# Designing a minibinder for GTP cyclohydrolase 1

The target is GTP cyclohydrolase 1 from Ecdysozoa.

Target sequence: MTSESGFLSSDSSSEDSDQKIIAYSKKTSNLDNMTAAYSSIISHVGEDVKRQGLLKTPDRAAKAMLYFTKGYEEQLDDILNDAVFDENHDEMVIVRDIEMFSLCEHHLVPFNGKVHIGYIPNKKVLGLSKLARIVEMFSRRLQVQERLTKQIATAMVQAVQPAGVAVVIEAREDPKTREEFLNLINKR

Starting binder sequence: MKTAEFTVKDENGKERTYRFEVDDSTVPYFVPPPPPDTPEARALMLKLLERLGDALGLKVEEVN

A model of the two together, with the target as the first chain:
Amino acid sequence: MTSESGFLSSDSSSEDSDQKIIAYSKKTSNLDNMTAAYSSIISHVGEDVKRQGLLKTPDRAAKAMLYFTKGYEEQLDDILNDAVFDENHDEMVIVRDIEMFSLCEHHLVPFNGKVHIGYIPNKKVLGLSKLARIVEMFSRRLQVQERLTKQIATAMVQAVQPAGVAVVIEAREDPKTREEFLNLINKR
Amino acid sequence: MKTAEFTVKDENGKERTYRFEVDDSTVPYFVPPPPPDTPEARALMLKLLERLGDALGLKVEEVN
């Protein structure tokens, strides 16, 4: 949309009809606006956004940003609505190597790694898929590793009221991070 | 190399601190047993920390 003020000061009734259409297609509008923002960023770093290698880059970047921030649209309660009670409540639960992929809040640069969770059940346990979903929800936000680790631990306390929790995140500094980032976006 | 510490109270209210040595790329976070804090709960928490440390190759030691 190029006409930033071309129709603004004159007629608000046609905007009401357009607002209903806009609300109906709100996901598409957010992507379009973010795509335009990324085009502007690329142009201002001195590149030609119309060269063949960059034609799809603003759209891909916008989709990536929406992917990495999807956790803001989720709530812990929606994940936990089928918690399981277990008679073996004093057996430790240790789950290793939960994949984590997130976006660093300082520079909007991806970081990835493994999350390991151990807890001592108090009559409640979570299924493995629920643990992975909790990790994913908090990882898909603008993050720092320290906050992410604490948020997962706190979510475990809220979820199953355990007699103790340990969460460990091993982050990796790896040139392959960009390839893994693109693969995640294309698959999911 | 950096350290992360975890403190829990024993049955007499005395704080006991455990230390994990981790790489700079690794961040641990621990939540101790909630009150009332029993010797059994503390022993299980220590066992959890030791088993997790062993599984991940982390050094765990008591600092008292």

All the structures and binding effects described here come from computation, not from measurement.

## The pairing strand and the helix beside it

Q: With the replacements V27I, P28G and L44E, is the binder predicted to hold onto the target as well as before?

A: No, it is predicted to hold on far less well than the reference, meaning the best design so far, here the starting one. In the reference, V27 on the binder's third strand pairs its backbone with target I169 and rests against target Q145, E146 and T149. Binder P28 only grazes the target, while L44 on the helix leans on target I120. The mutant cannot be placed reliably. Glycine may loosen the strand, and glutamate may suit its nonpolar neighbour poorly, but these effects cannot be separated.

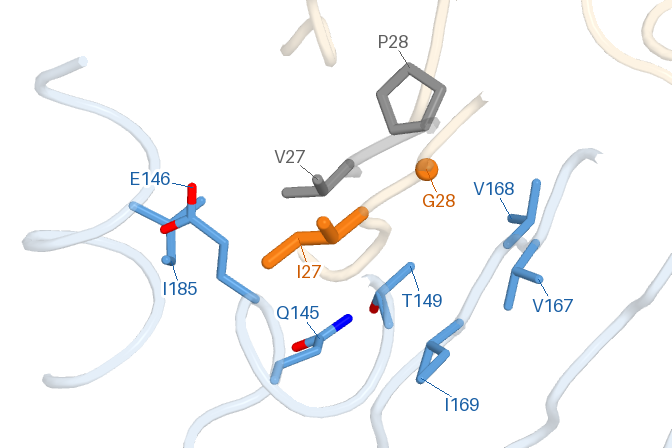
V27I and P28G near target Q145, E146, T149 and V167 to I169, with old side chains in gray, new ones in orange and target residues in blue. Each close-up shows one of several predicted models, with close polar atoms joined by dashes; the text counts only contacts that most of the models share.

Q: Where does the L44R mutant land relative to the reference?

A: Above it in predicted binding. Arginine keeps the contact that leucine makes with target I120 and adds a hydrogen bond to the backbone of target H89. Its long carbon stem probably stands in for leucine while its charged tip reaches a polar partner. L44R is carried forward.

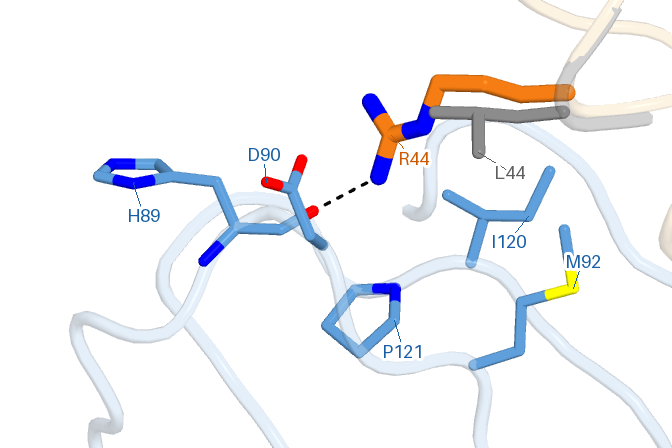
L44R with target H89, D90, M92, I120 and P121.

Q: Do V27T, P28S and K47E together make the binder bind better?

A: Yes, predicted binding goes up. Threonine has nearly valine's shape and preserves the backbone pairing with target I169, but it also hydrogen-bonds to target Q145 and T149. Binder S28 stays as peripheral as the proline, and E47 lies against target M92 as the lysine does. Elsewhere, binder R44 now bonds to the backbone of target D90, binder V31 gains contact with target A153, and binder T26 leaves target E170. Matching a hydroxyl to a polar patch is a plausible reason for the gain, though no mutant isolates it. All three replacements join the reference.

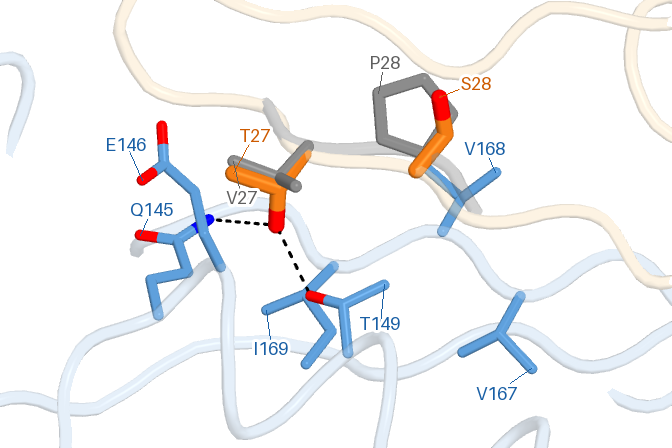
V27T and P28S beside target Q145, E146, T149 and V167 to I169.

Q: Does a mutant with V31P, R44G and E47H still hold on as well?

A: No, its predicted grip is much weaker. At binder position 31, proline still touches target A153 and V157, but it has no amide hydrogen, and valine's backbone bond to target V165 disappears. Glycine at 44 gives up the bond to target D90 and most of the contact with target I120. Histidine at 47 stays against target M92. The lost hydrogen bonds are likely causes, in unknown proportions.

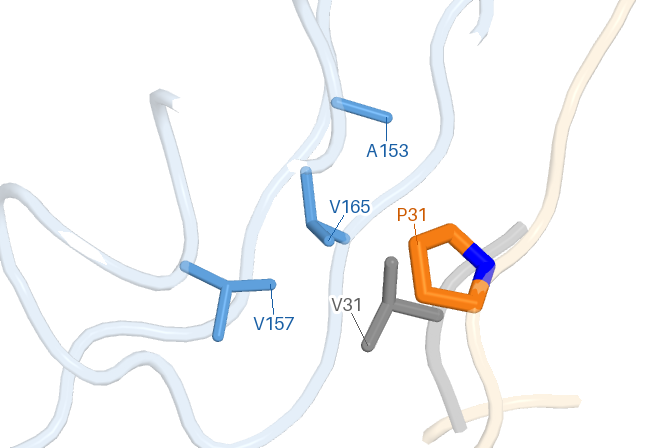
V31P with target A153, V157 and V165.

## The helix face and the proline-rich loop

Q: Where does L52K stand against the reference?

A: Far below it in predicted binding. L52 on the binder's helix sits against A166 on a target strand, and with lysine there the model finds no dependable binding arrangement. Burying a charge against a nonpolar surface is costly, which probably explains the loss.

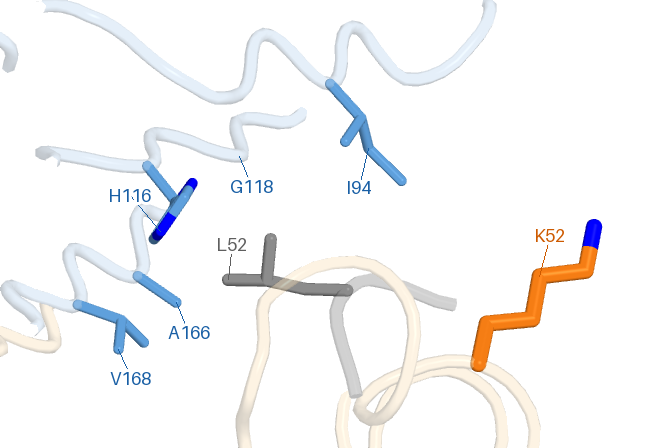
L52K laid onto the earlier design's pose, near target I94, H116, G118, A166 and V168.

Q: Does P32L improve binding?

A: No, the mutant is predicted to bind far worse. P32, in the loop just after the binder's pairing strand, only brushes target G164, and leucine likewise only brushes target V165. Yet the binder shifts. Its F30 gains a backbone bond to target V167, while its S25 loses the bonds to target Q145 and A171. Proline's rigid backbone may be what keeps the strand aligned.

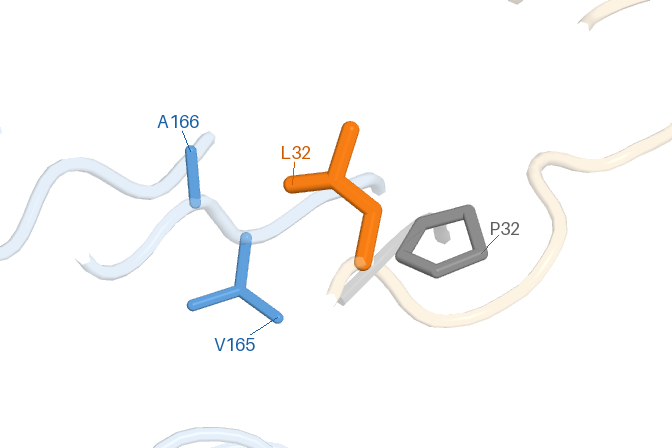
P32L near target V165 and A166, with the old binder laid onto the new pose.

Q: Does the A55F mutant keep as firm a hold as the reference?

A: No, its computed hold is far weaker. Binder A55, on the helix, hydrogen-bonds through its backbone to target R96. Phenylalanine keeps that bond and adds contact with target I94 and R96. Binder L48 also reaches target I94, while binder V31 loses target A153. These contacts do not explain so large a drop, though the bulky ring might disturb how the helix sits.

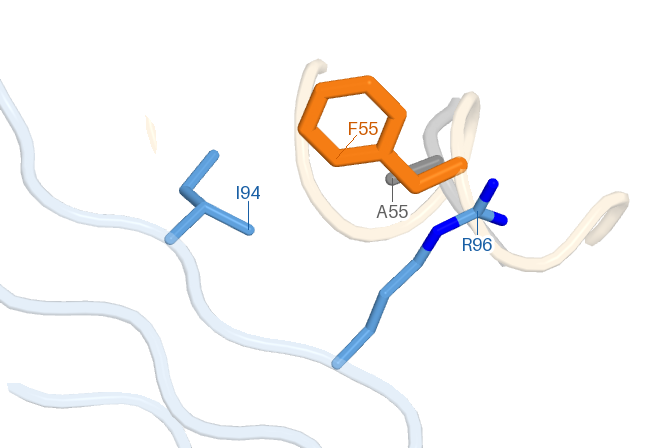
A55F beside target I94 and R96.

Q: Where does the combination of T27I, Y29L and A55I land?

A: Below the reference, by prediction. Isoleucine at 27 loses threonine's hydrogen bonds to target Q145, T149 and I169, and touches target E170 instead. Binder Y29 lies across target T149, K150 and A153 and pairs with target V167, whereas leucine makes only glancing contact. Isoleucine at 55 meets target R96 and H116 but drops the backbone bond to R96. Binder T26 takes over the bonds of S25, suggesting that the strand slips along its partner. No single replacement can be blamed.

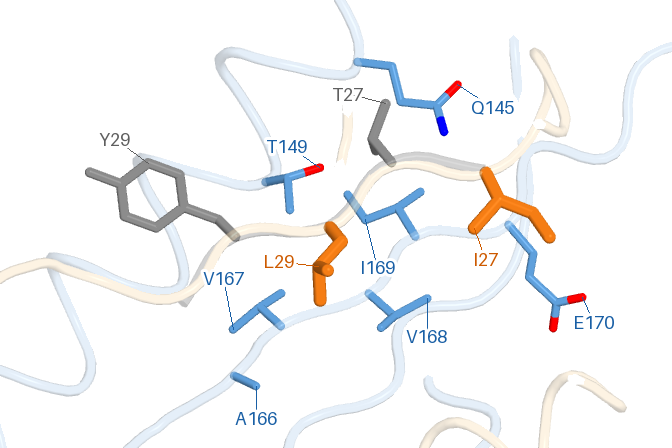
T27I and Y29L with target Q145, T149 and A166 to E170.

## The leucines over the target's sheet

Q: Do R44G, L48I and L52V make for better binding?

A: No, predicted binding falls steeply, and no convincing complex emerges. In the reference, binder L48 nestles among target M92, G118, Y119, I120 and V165, while binder L52 covers target A166. Isoleucine and valine remain hydrophobic, but they branch close to the backbone, fill space differently and favor helices less. Glycine also removes the side chain that reaches target D90 and I120. Any of these could contribute.

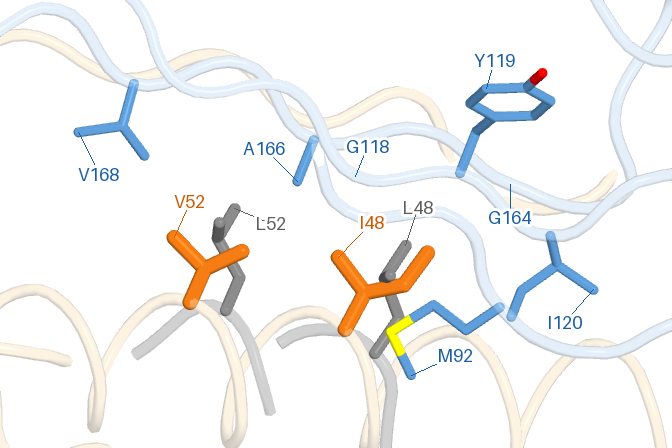
L48I and L52V among target M92, G118 to I120, A166 and V168.

Q: With L52A alone, does the binder hold on as well as before?

A: No, it is expected to hold on far less well. Where leucine reaches target A166, alanine offers only a methyl group, and the mutant has no trustworthy position on the target. Since lysine also fares badly here, the position seems to need both bulk and nonpolar character.

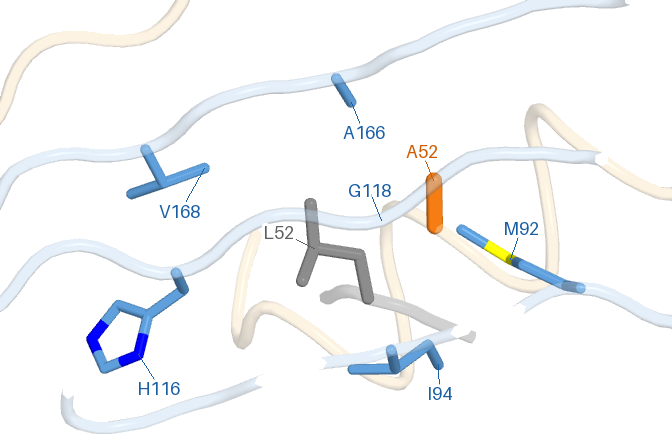
L52A with target M92, I94, H116, G118, A166 and V168.

Q: How does the mutant carrying L48Y, R51I and L56N compare with the reference?

A: It lands far below in predicted binding, without a reliable bound structure. Tyrosine may be too large for the space binder L48 fills against target G118 to I120. Asparagine puts a polar group where binder L56 meets target H116 and V168. Binder R51 only skims target M92 and I94, so the leucines are the likelier suspects, but the replacements are not tested apart.

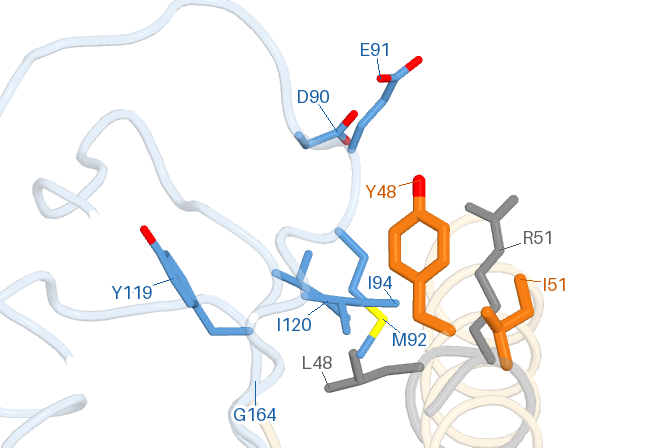
L48Y and R51I near target D90 to M92, I94, Y119 and I120.

## Around the ends of the pairing strand

Q: Does P32W make the binder bind better?

A: No, modelled binding is far worse. Unlike proline, which hardly meets the target, tryptophan settles against target V157 and V165 and forms a backbone bond to V165. At the strand's other end, however, the bonds to target Q145 and A171 pass from binder S25 to T26, and binder S28 replaces T27 as a partner of target Q145. As with leucine at 32, the strand's alignment changes, which supports a structural role for proline.

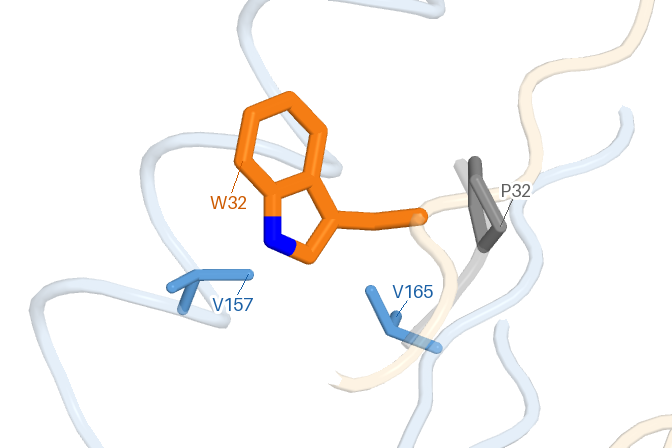
P32W by target V157 and V165, with the old binder laid onto the new pose.

Q: Does the binder hold on as well with S25G, T27S and R44L?

A: No, its predicted hold is much poorer. Glycine at 25 keeps the backbone bonds to target Q145 and A171. Serine at 27 keeps threonine's hydrogen bonds but loses contact with target E146. Leucine at 44 touches target M92 in place of the D90 bond and I120 contact, and binder V31 leaves target A153. Undoing L44R probably costs something, and a more flexible glycine or smaller serine may add to it.

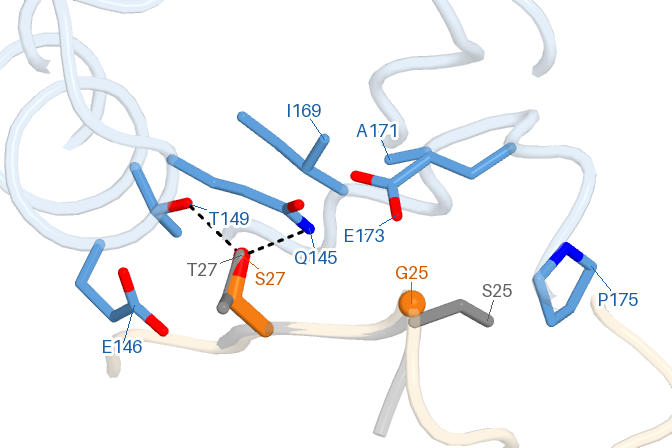
T27S and S25G with target Q145, E146, T149, I169, A171 and P175.

## The helix face and the supporting fold

Q: Where does L48V land relative to the reference?

A: Far below it, according to the prediction. With valine, the binder can no longer be positioned with confidence. The shorter, branched side chain probably cannot fill leucine's place among target M92, G118, Y119, I120 and V165. This mutant shows that a change at 48 is enough by itself to upset the modelled interface.

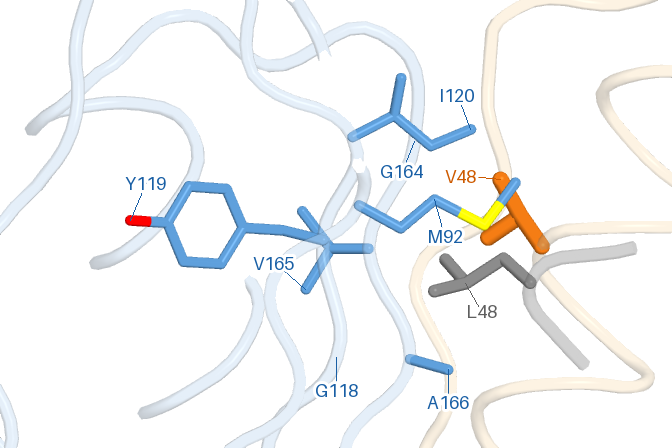
L48V laid onto the earlier design's pose, among target M92, G118 to I120 and G164 to A166.

Q: Does A55L strengthen binding?

A: No, predicted binding is worse. Leucine retains alanine's backbone bond to target R96 and adds contact with target I94. As with phenylalanine, binder L48 gains target I94 and binder V31 loses target A153, but the penalty is smaller. That pattern would fit a position with little room to spare.

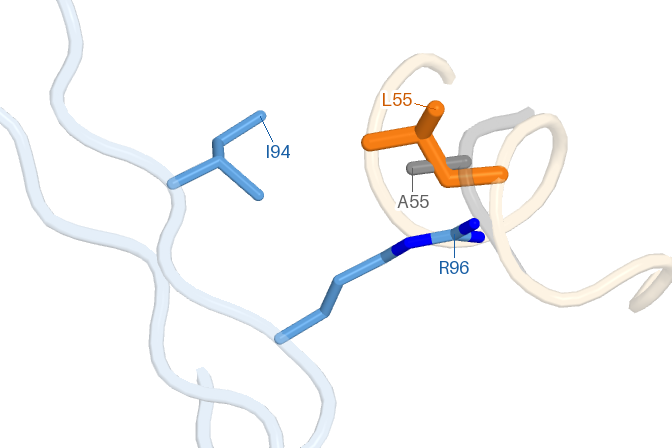
A55L beside target I94 and R96.

Q: Does the K9R mutant still hold onto the target as well?

A: Yes, and it is predicted to hold on even better. Position 9 lies on the binder's first strand, and neither lysine nor arginine makes lasting contact with the target. The only contact change is that binder P33 leaves target A163, so the contacts do not explain the gain. K9R is kept.

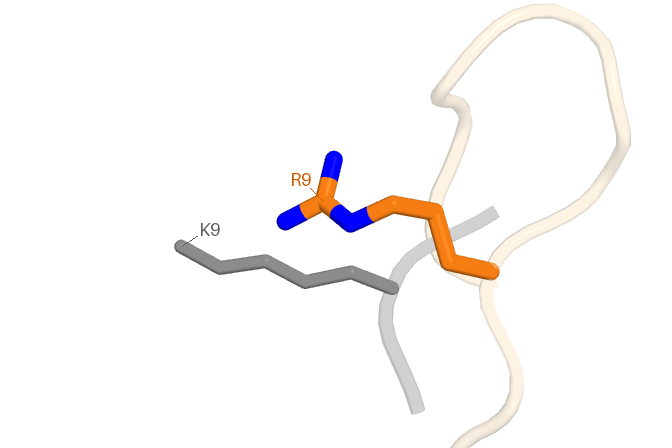
K9R, with no target residue close enough to be drawn.

## The interface as a whole

The best design carries K9R, V27T, P28S, L44R and K47E. It is predicted to bind far better than the starting design, and its interface is modelled with confidence.

Final binder sequence: MKTAEFTVRDENGKERTYRFEVDDSTTSYFVPPPPPDTPEARARMLELLERLGDALGLKVEEVN

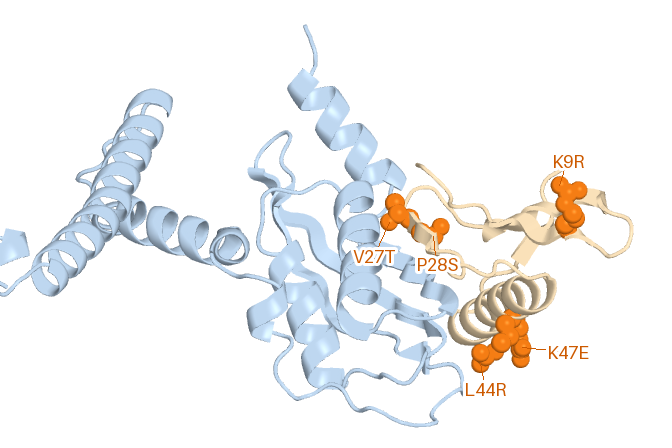
The whole final complex, with the target in pale blue, the binder in pale orange and side chains that differ from the start as orange spheres.

The predictions favor a binder that pairs its backbone at S25, T27, Y29 and V31 with target A171, I169, V167 and V165, respectively. Threonine at 27 appears to suit the polar target residues Q145 and T149, while binder Y29 and V31 cover the target helix around A153. The evidence for these side chains comes from combined replacements. Proline is favored at binder position 32, apparently to keep the strand aligned, but is best avoided at 31, where it removes a backbone bond.

On the binder's helix, the predictions favor leucine at 48 and 52 against the target's sheet, arginine at 44 to reach both target I120 and the loop backbone near D90, and a small alanine at 55. They disfavor shortening either leucine, putting lysine's charge at 52, and adding bulk at 32 or 55, even when the larger side chain gains contacts.